The target is the pyrroloquinoline quinone biosynthesis peptide chaperone PqqD from Streptomyces.

Target sequence: MTATVWRPALPPGGLLRTDAARGQEVLLLPERVVVLHGSARRVLELCDGQHTVDDITTQLTQQHPGSARAEDIAHFLTRLHAQGCLQ

Starting minibinder: MSEEEYEKAYKKLEELAKEGKEAVLNFLKENMPKEYEVVAEALKGKSVRRVAVLGPYLIIFAEDN

Here is the predicted structure of the unmutated complex.
């Protein structure tokens, strides 16, 4: 019997917004605004309910060797989940 | 800004959130103008309950007015 694996997703009403003119991104939620920097947007774009944490970390570390670390990505996702910013 | 500078600024913002939205926005306007623009727009019609720092990321907990 296989346990259900977490597939992070933006909560209902969550919106990833990009200010292209200023190069600034935010995750907008009903009661939270998350200011994003660096590669956080790339991680959150994969949070569509269809990717496990392992899928996300594998894809990003392969695409961005030397800059993306699996442990940092997993920690980021876990911290956002604990704050109610991801399902 | 460097990651160290972001962390220092965000810890100050966490403290300023206890004083309210205006203190947070004034600090952003003076020190982080790119972030200020996006945050000010996102917080229209809302108040700030608190701020949390997650490494290089900032979470602003807001309520509708």
């Amino acid at each position: 019997m296989t346990a259900t694996v977490w597939r992070p997703a933006l909560p209902p009403g969550g919106l990833l917004r990009t200010d292209a003119a200023r190069g600034q991104e935010v995750l907008l939620l009903p009661e939270r605004v998350v200011v994003l920097h660096g590669s956080a947007r790339r991680v959150l774009e994969l949070c569509d309910g269809q990717h496990t944490v392992d899928d996300i970390t594998t894809q990003l570390t392969q695409q961005h060797p030397g800059s993306a670390r699996a442990e940092d990505i997993a920690h980021f996702l876990t911290r956002l989940h604990a704050q109610g910013c991801l399902q | 800004m460097s990651e160290e500078e972001y962390e220092k600024a965000y810890k100050k913002l966490e403290e300023l959130a206890k004083e309210g939205k205006e203190a947070v926005l004034n600090f952003l306007k003076e020190n982080m103008p790119k972030e200020y623009e996006v945050v000010a727009e996102a917080l229209k019609g809302k108040s700030v309950r608190r701020v949390a720092v997650l490494g290089p990321y900032l979470i602003i907990f807001a309520e509708d007015n």

All structures and binding effects here, however plausible, were computed rather than measured.

## Variant 1

The binder swaps A42M/F61Y came out behind the starting design in the prediction. Binder A42, on helix 3, had rested against target V33, and binder F61, on strand 2, against target R32. Both side chains grew and may have crowded those sites, but no reliable bound structure emerged to confirm this.

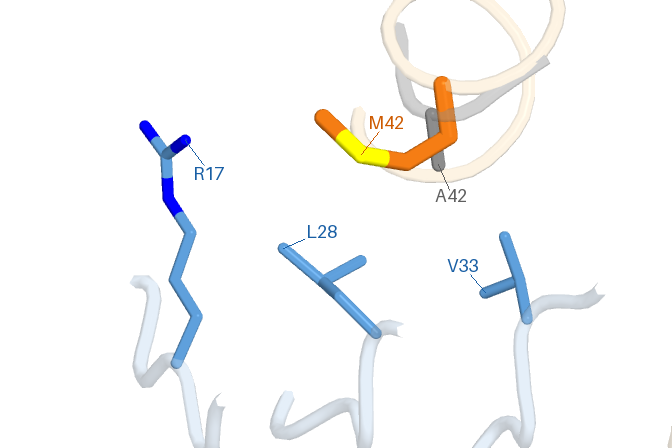
A42M near target R17, L28 and V33, with the old side chain gray, the new one orange and target residues blue. The close-ups each come from a single predicted structure, whose polar contacts are dashed; the text goes by what most predictions agree on, which may be fewer bonds.

## Variant 2

E37R/I59G was predicted to bind more weakly than the start, and its placement was uncertain. Binder E37 had lain against target R22, where arginine would bring like charges together. Binder I59 had nestled among target R32, V34, Q83 and C85, a space glycine has no side chain to fill. Either swap could have been responsible.

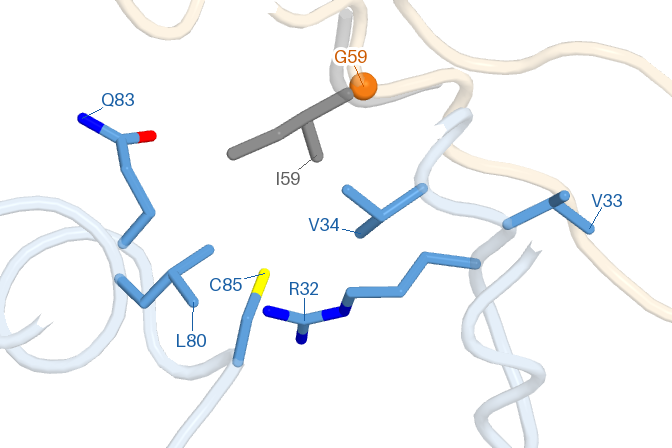
I59G among target R32, V34, Q83 and C85.

## Variant 3

With E37D/F61L, predicted affinity decreased, so the start remained the working design. Aspartate kept the charge but shortened the reach toward target R22, while leucine removed the aromatic ring beside target R32. Without a dependable model of the complex, the cause stayed open.

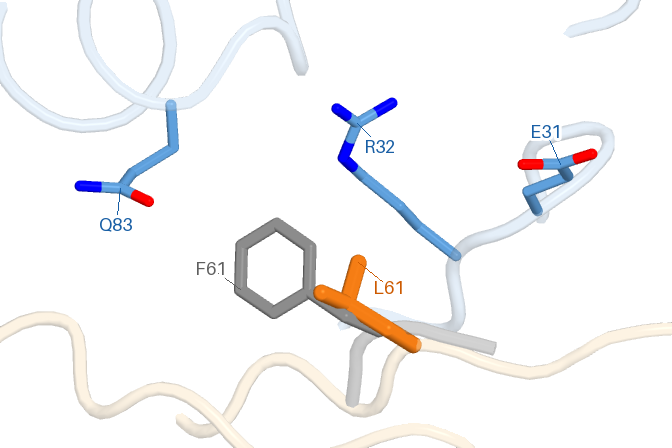
F61L beside target E31, R32 and Q83.

## Variant 4

P56L/A62M came out far ahead in the prediction and became the working design. Binder M62 kept alanine's backbone hydrogen bond to target E31 and added packing against E31 and R32. In the binder's loop, L56 only grazed target V35 and H37. Binder I60 also gained packing with target V33, and binder E3 replaced Y10 as hydrogen-bond partner to target H37.

Flexible methionine plausibly suited the nonpolar stems of the two charged target side chains, although neither swap was tested alone.

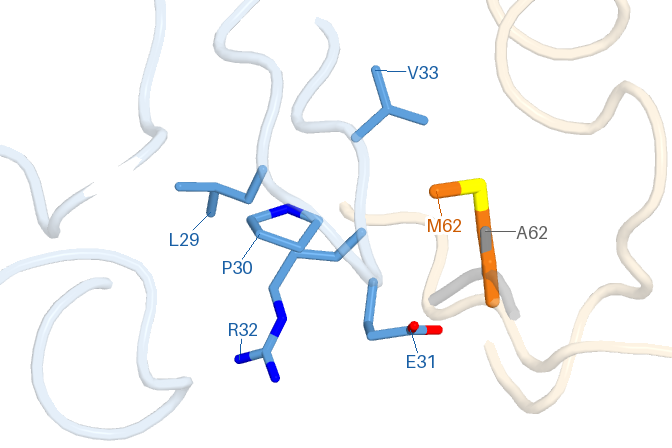
A62M beside target E31, R32 and V33.

## Variant 5

Y57L/E63S was expected to hurt binding greatly. Binder Y57 had leaned on target L36, A40 and F76, whereas binder E63 had no lasting target contact. Losing the large ring may have mattered in this setting, but the variant could not be placed reliably, and it had also lost a charge.

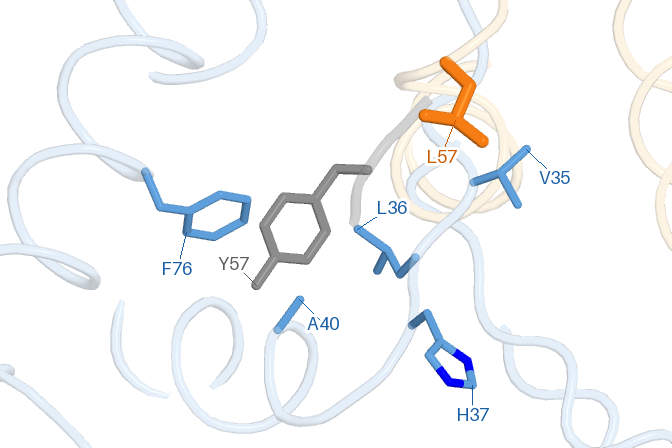
Y57L laid onto the earlier design's pose, near target L36, A40 and F76.

## Variant 6

V39I/Y57L fell far behind the working design in the prediction. Binder V39, which had only brushed target V35, grew by one carbon, and the ring at binder position 57 was again removed. No trustworthy complex resulted. The shared swap suggested that leucine replaced tyrosine poorly in this working design.

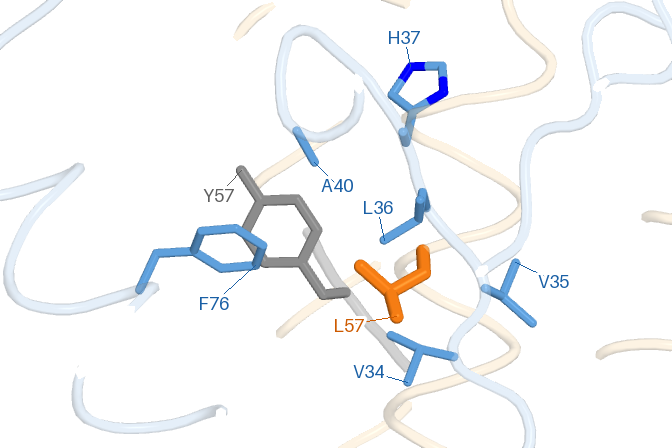
Y57L overlaid on the earlier design's pose, with target V35, L36, A40 and F76.

## Variant 7

Predicted affinity decreased sharply with Y6T/I60F/F61R. Binder Y6 had touched target H37, binder I60 had paired its backbone with target V33, and binder F61 had met target R32 and Q83. The binder shifted, and none of the replacements held a steady contact. Crowding by phenylalanine or repulsion between the new arginine and target R32 could have contributed.

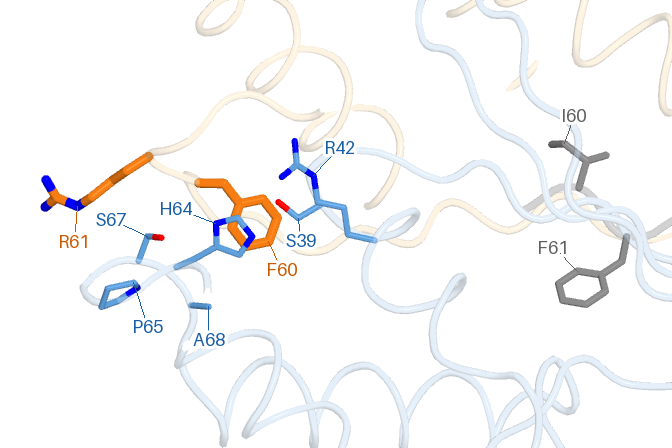
I60F/F61R with the old binder laid onto the new pose, near target S39, R42 and H64.

## Variant 8

S47R/L54S was predicted to bind more tightly, and both swaps were carried forward. On binder strand 1, position 47 had no stable target contact before or after, while S54 gave up leucine's contact with target R79. Binder Y10 and E35 gained hydrogen bonds to target H37 as binder E3 lost its own, and contacts with target P30 and V35 were lost. The contacts at the swapped positions did not explain the gain.

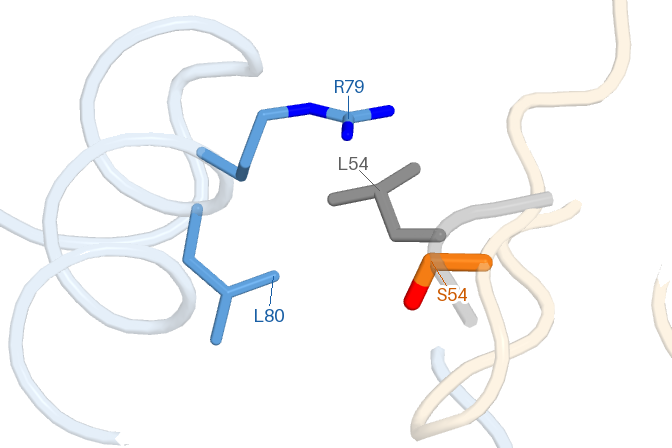
L54S near target R79 and L80.

## Variant 9

With V39I/V53S/Y57L, predicted affinity increased, making this the working design. Binder I39 now pressed against target V35, as did binder L58. Binder S53, like the valine before it, only skimmed target R79. Binder Y57 had by then been contacting target F76, R79 and L80, and leucine retained only L80.

Two of these swaps had fared very poorly in variant 6. The difference lay in V53S and the inherited S47R/L54S, so the effect of the pair apparently depended on the sequence of strand 1.

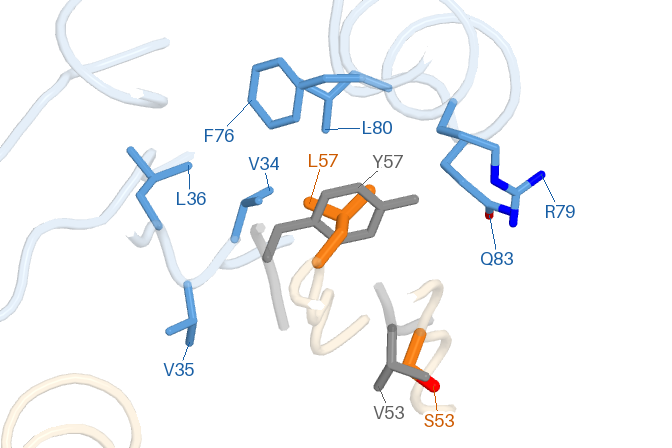
Y57L/V53S near target F76, R79 and L80.

## Variant 10

K34R/R50V was predicted to bind much more weakly. Binder K34 had lain alongside target R22, and binder R50 had hydrogen-bonded to target Q83. Valine's side chain cannot make that bond, and a bulkier cation may have fitted badly beside target R22. Both ideas remained tentative, since no clear binding position emerged.

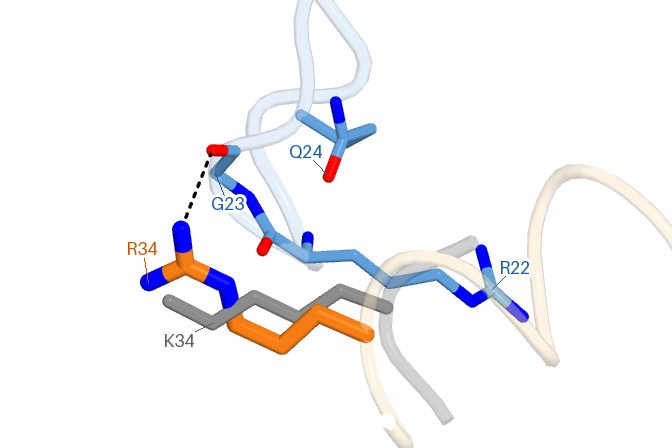
K34R beside target R22, G23 and Q24.

## Variant 11

Y10F/L56I came out far behind in the prediction. Removing the hydroxyl from binder Y10 eliminated its hydrogen bond to target H37, while binder I56 made only glancing contact with that histidine. The lost bond was a plausible cause, though isoleucine, which branches close to the backbone, might also have strained the loop.

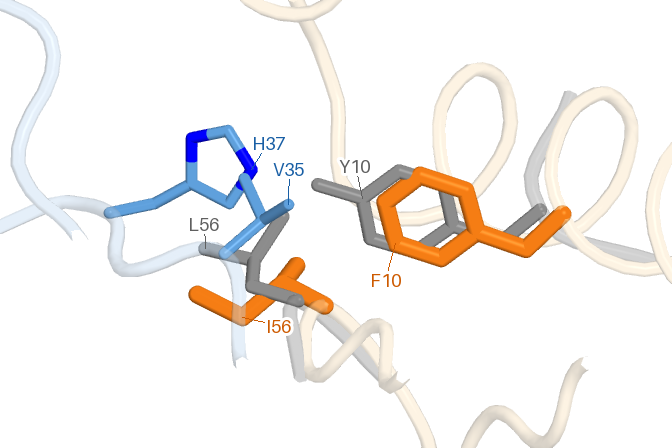
L56I/Y10F near target V35 and H37.

## Variant 12

A large decrease in predicted affinity followed V38K/L56S. Binder V38 had fitted against target D19, Q24 and V26. Lysine kept only Q24 and formed a hydrogen bond to the backbone of target L36, while binder S56 stayed marginal and binder K34 lost target R22. The new bond may have been poor compensation for valine's compact fit.

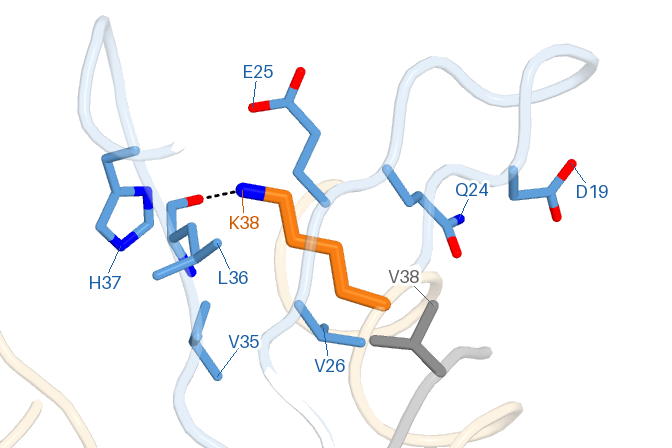
V38K among target D19, Q24, V26 and L36.

## Variant 13

P33A/E35D/I39K was expected to hurt badly, and gave no convincing complex. Binder P33 and E35 had made only faint target contacts, but binder I39 had sat against target V35. Putting a charge on that nonpolar surface was a likely cost, though the other swaps could have disturbed helix 3.

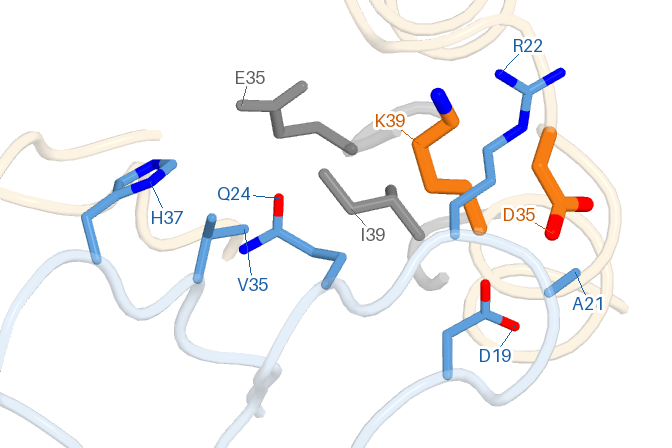
E35D/I39K laid onto the earlier design's pose, near target Q24, V35 and H37.

## Variant 14

The prediction put E35V/L58E far behind the working design. Binder E58 preserved the backbone hydrogen bond to target V35 but lost leucine's packing there. The binder's new valine reached target Q24 and V35, while its neighbors V38 and I39 lost some earlier contacts. Again, a charged side chain may have been a poor match for target V35.

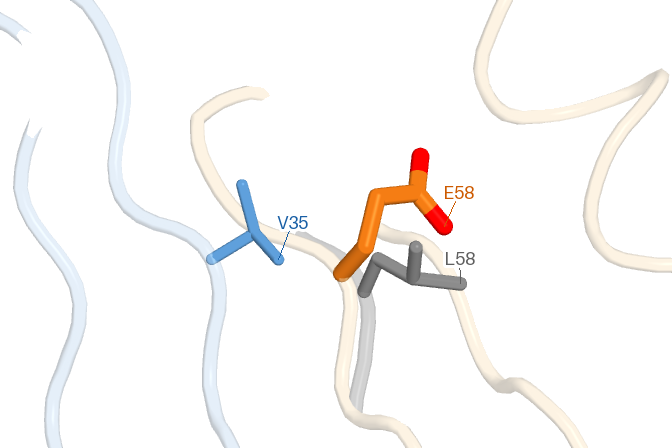
L58E beside target V35.

## Variant 15

E35K/I59V was predicted to bind more weakly. Binder K35 gained a hydrogen bond to target Q24 and contact with target V35, but binder Y10 lost its bond to target H37. Binder V59 kept all of isoleucine's partners, perhaps filling the space between them less completely.

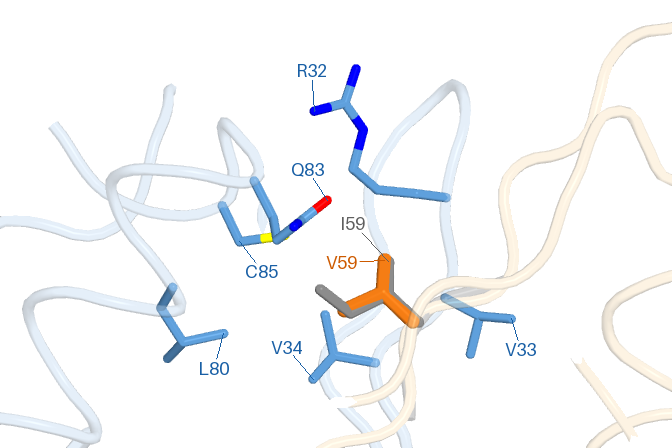
I59V among target R32, V34, Q83 and C85.

## Variant 16

With I60Q/M62H, predicted affinity decreased steeply. Binder I60 and M62 had made backbone hydrogen bonds to target V33 and E31, respectively. Both bonds vanished as the binder moved, leaving its Q60 against target R32 and its H62 without a steady partner. The nonpolar side chains had probably helped hold the strands in register.

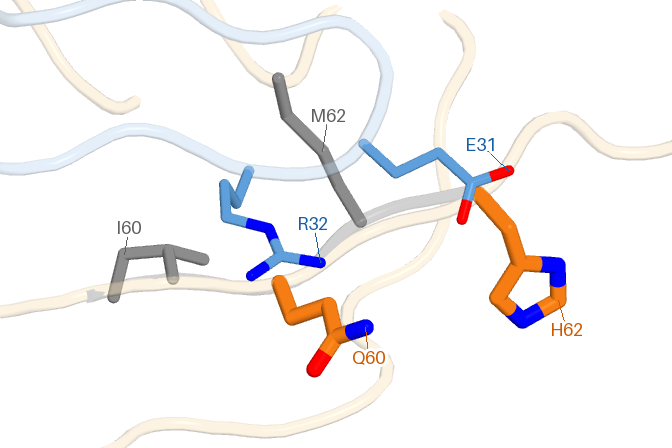
M62H/I60Q with the old binder laid onto the new pose, beside target E31 and R32.

## The final design and what PqqD favors

Variant 9 was the best overall, far ahead of the start in the prediction. It carried V39I/S47R/V53S/L54S/P56L/Y57L/A62M.

Final sequence: MSEEEYEKAYKKLEELAKEGKEAVLNFLKENMPKEYEVIAEALKGKRVRRVASSGLLLIIFMEDN

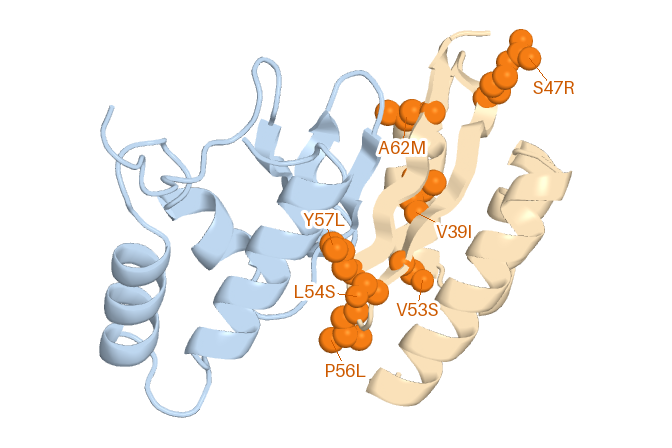
The final complex, with the target pale blue, the binder pale orange and side chains that differ from the start as orange spheres.

The predictions favored a binder strand whose positions 58, 60 and 62 paired through the backbone with target V35, V33 and E31. Its preferred side chains were nonpolar: leucine at 58, isoleucine at 59 and 60, phenylalanine at 61 and methionine at 62. Leucine at 57 was accepted only alongside changes in strand 1. On binder helix 3, compact nonpolar V38, I39 and A42 covered target V26, V35 and V33.

Around this core, the favored design had hydrogen bonds from binder Y10, R50 and S54 to target H37, Q83 and R79, respectively, and a salt bridge between binder E37 and target R22. Since swaps always came in groups, rules for single positions remained inferences. With that caution, the predictions argued against charges at binder 38, 39, 58 and 61, polar residues at 60 and 62, a smaller side chain at 59, and removing the hydrogen-bonding groups at 10 and 50.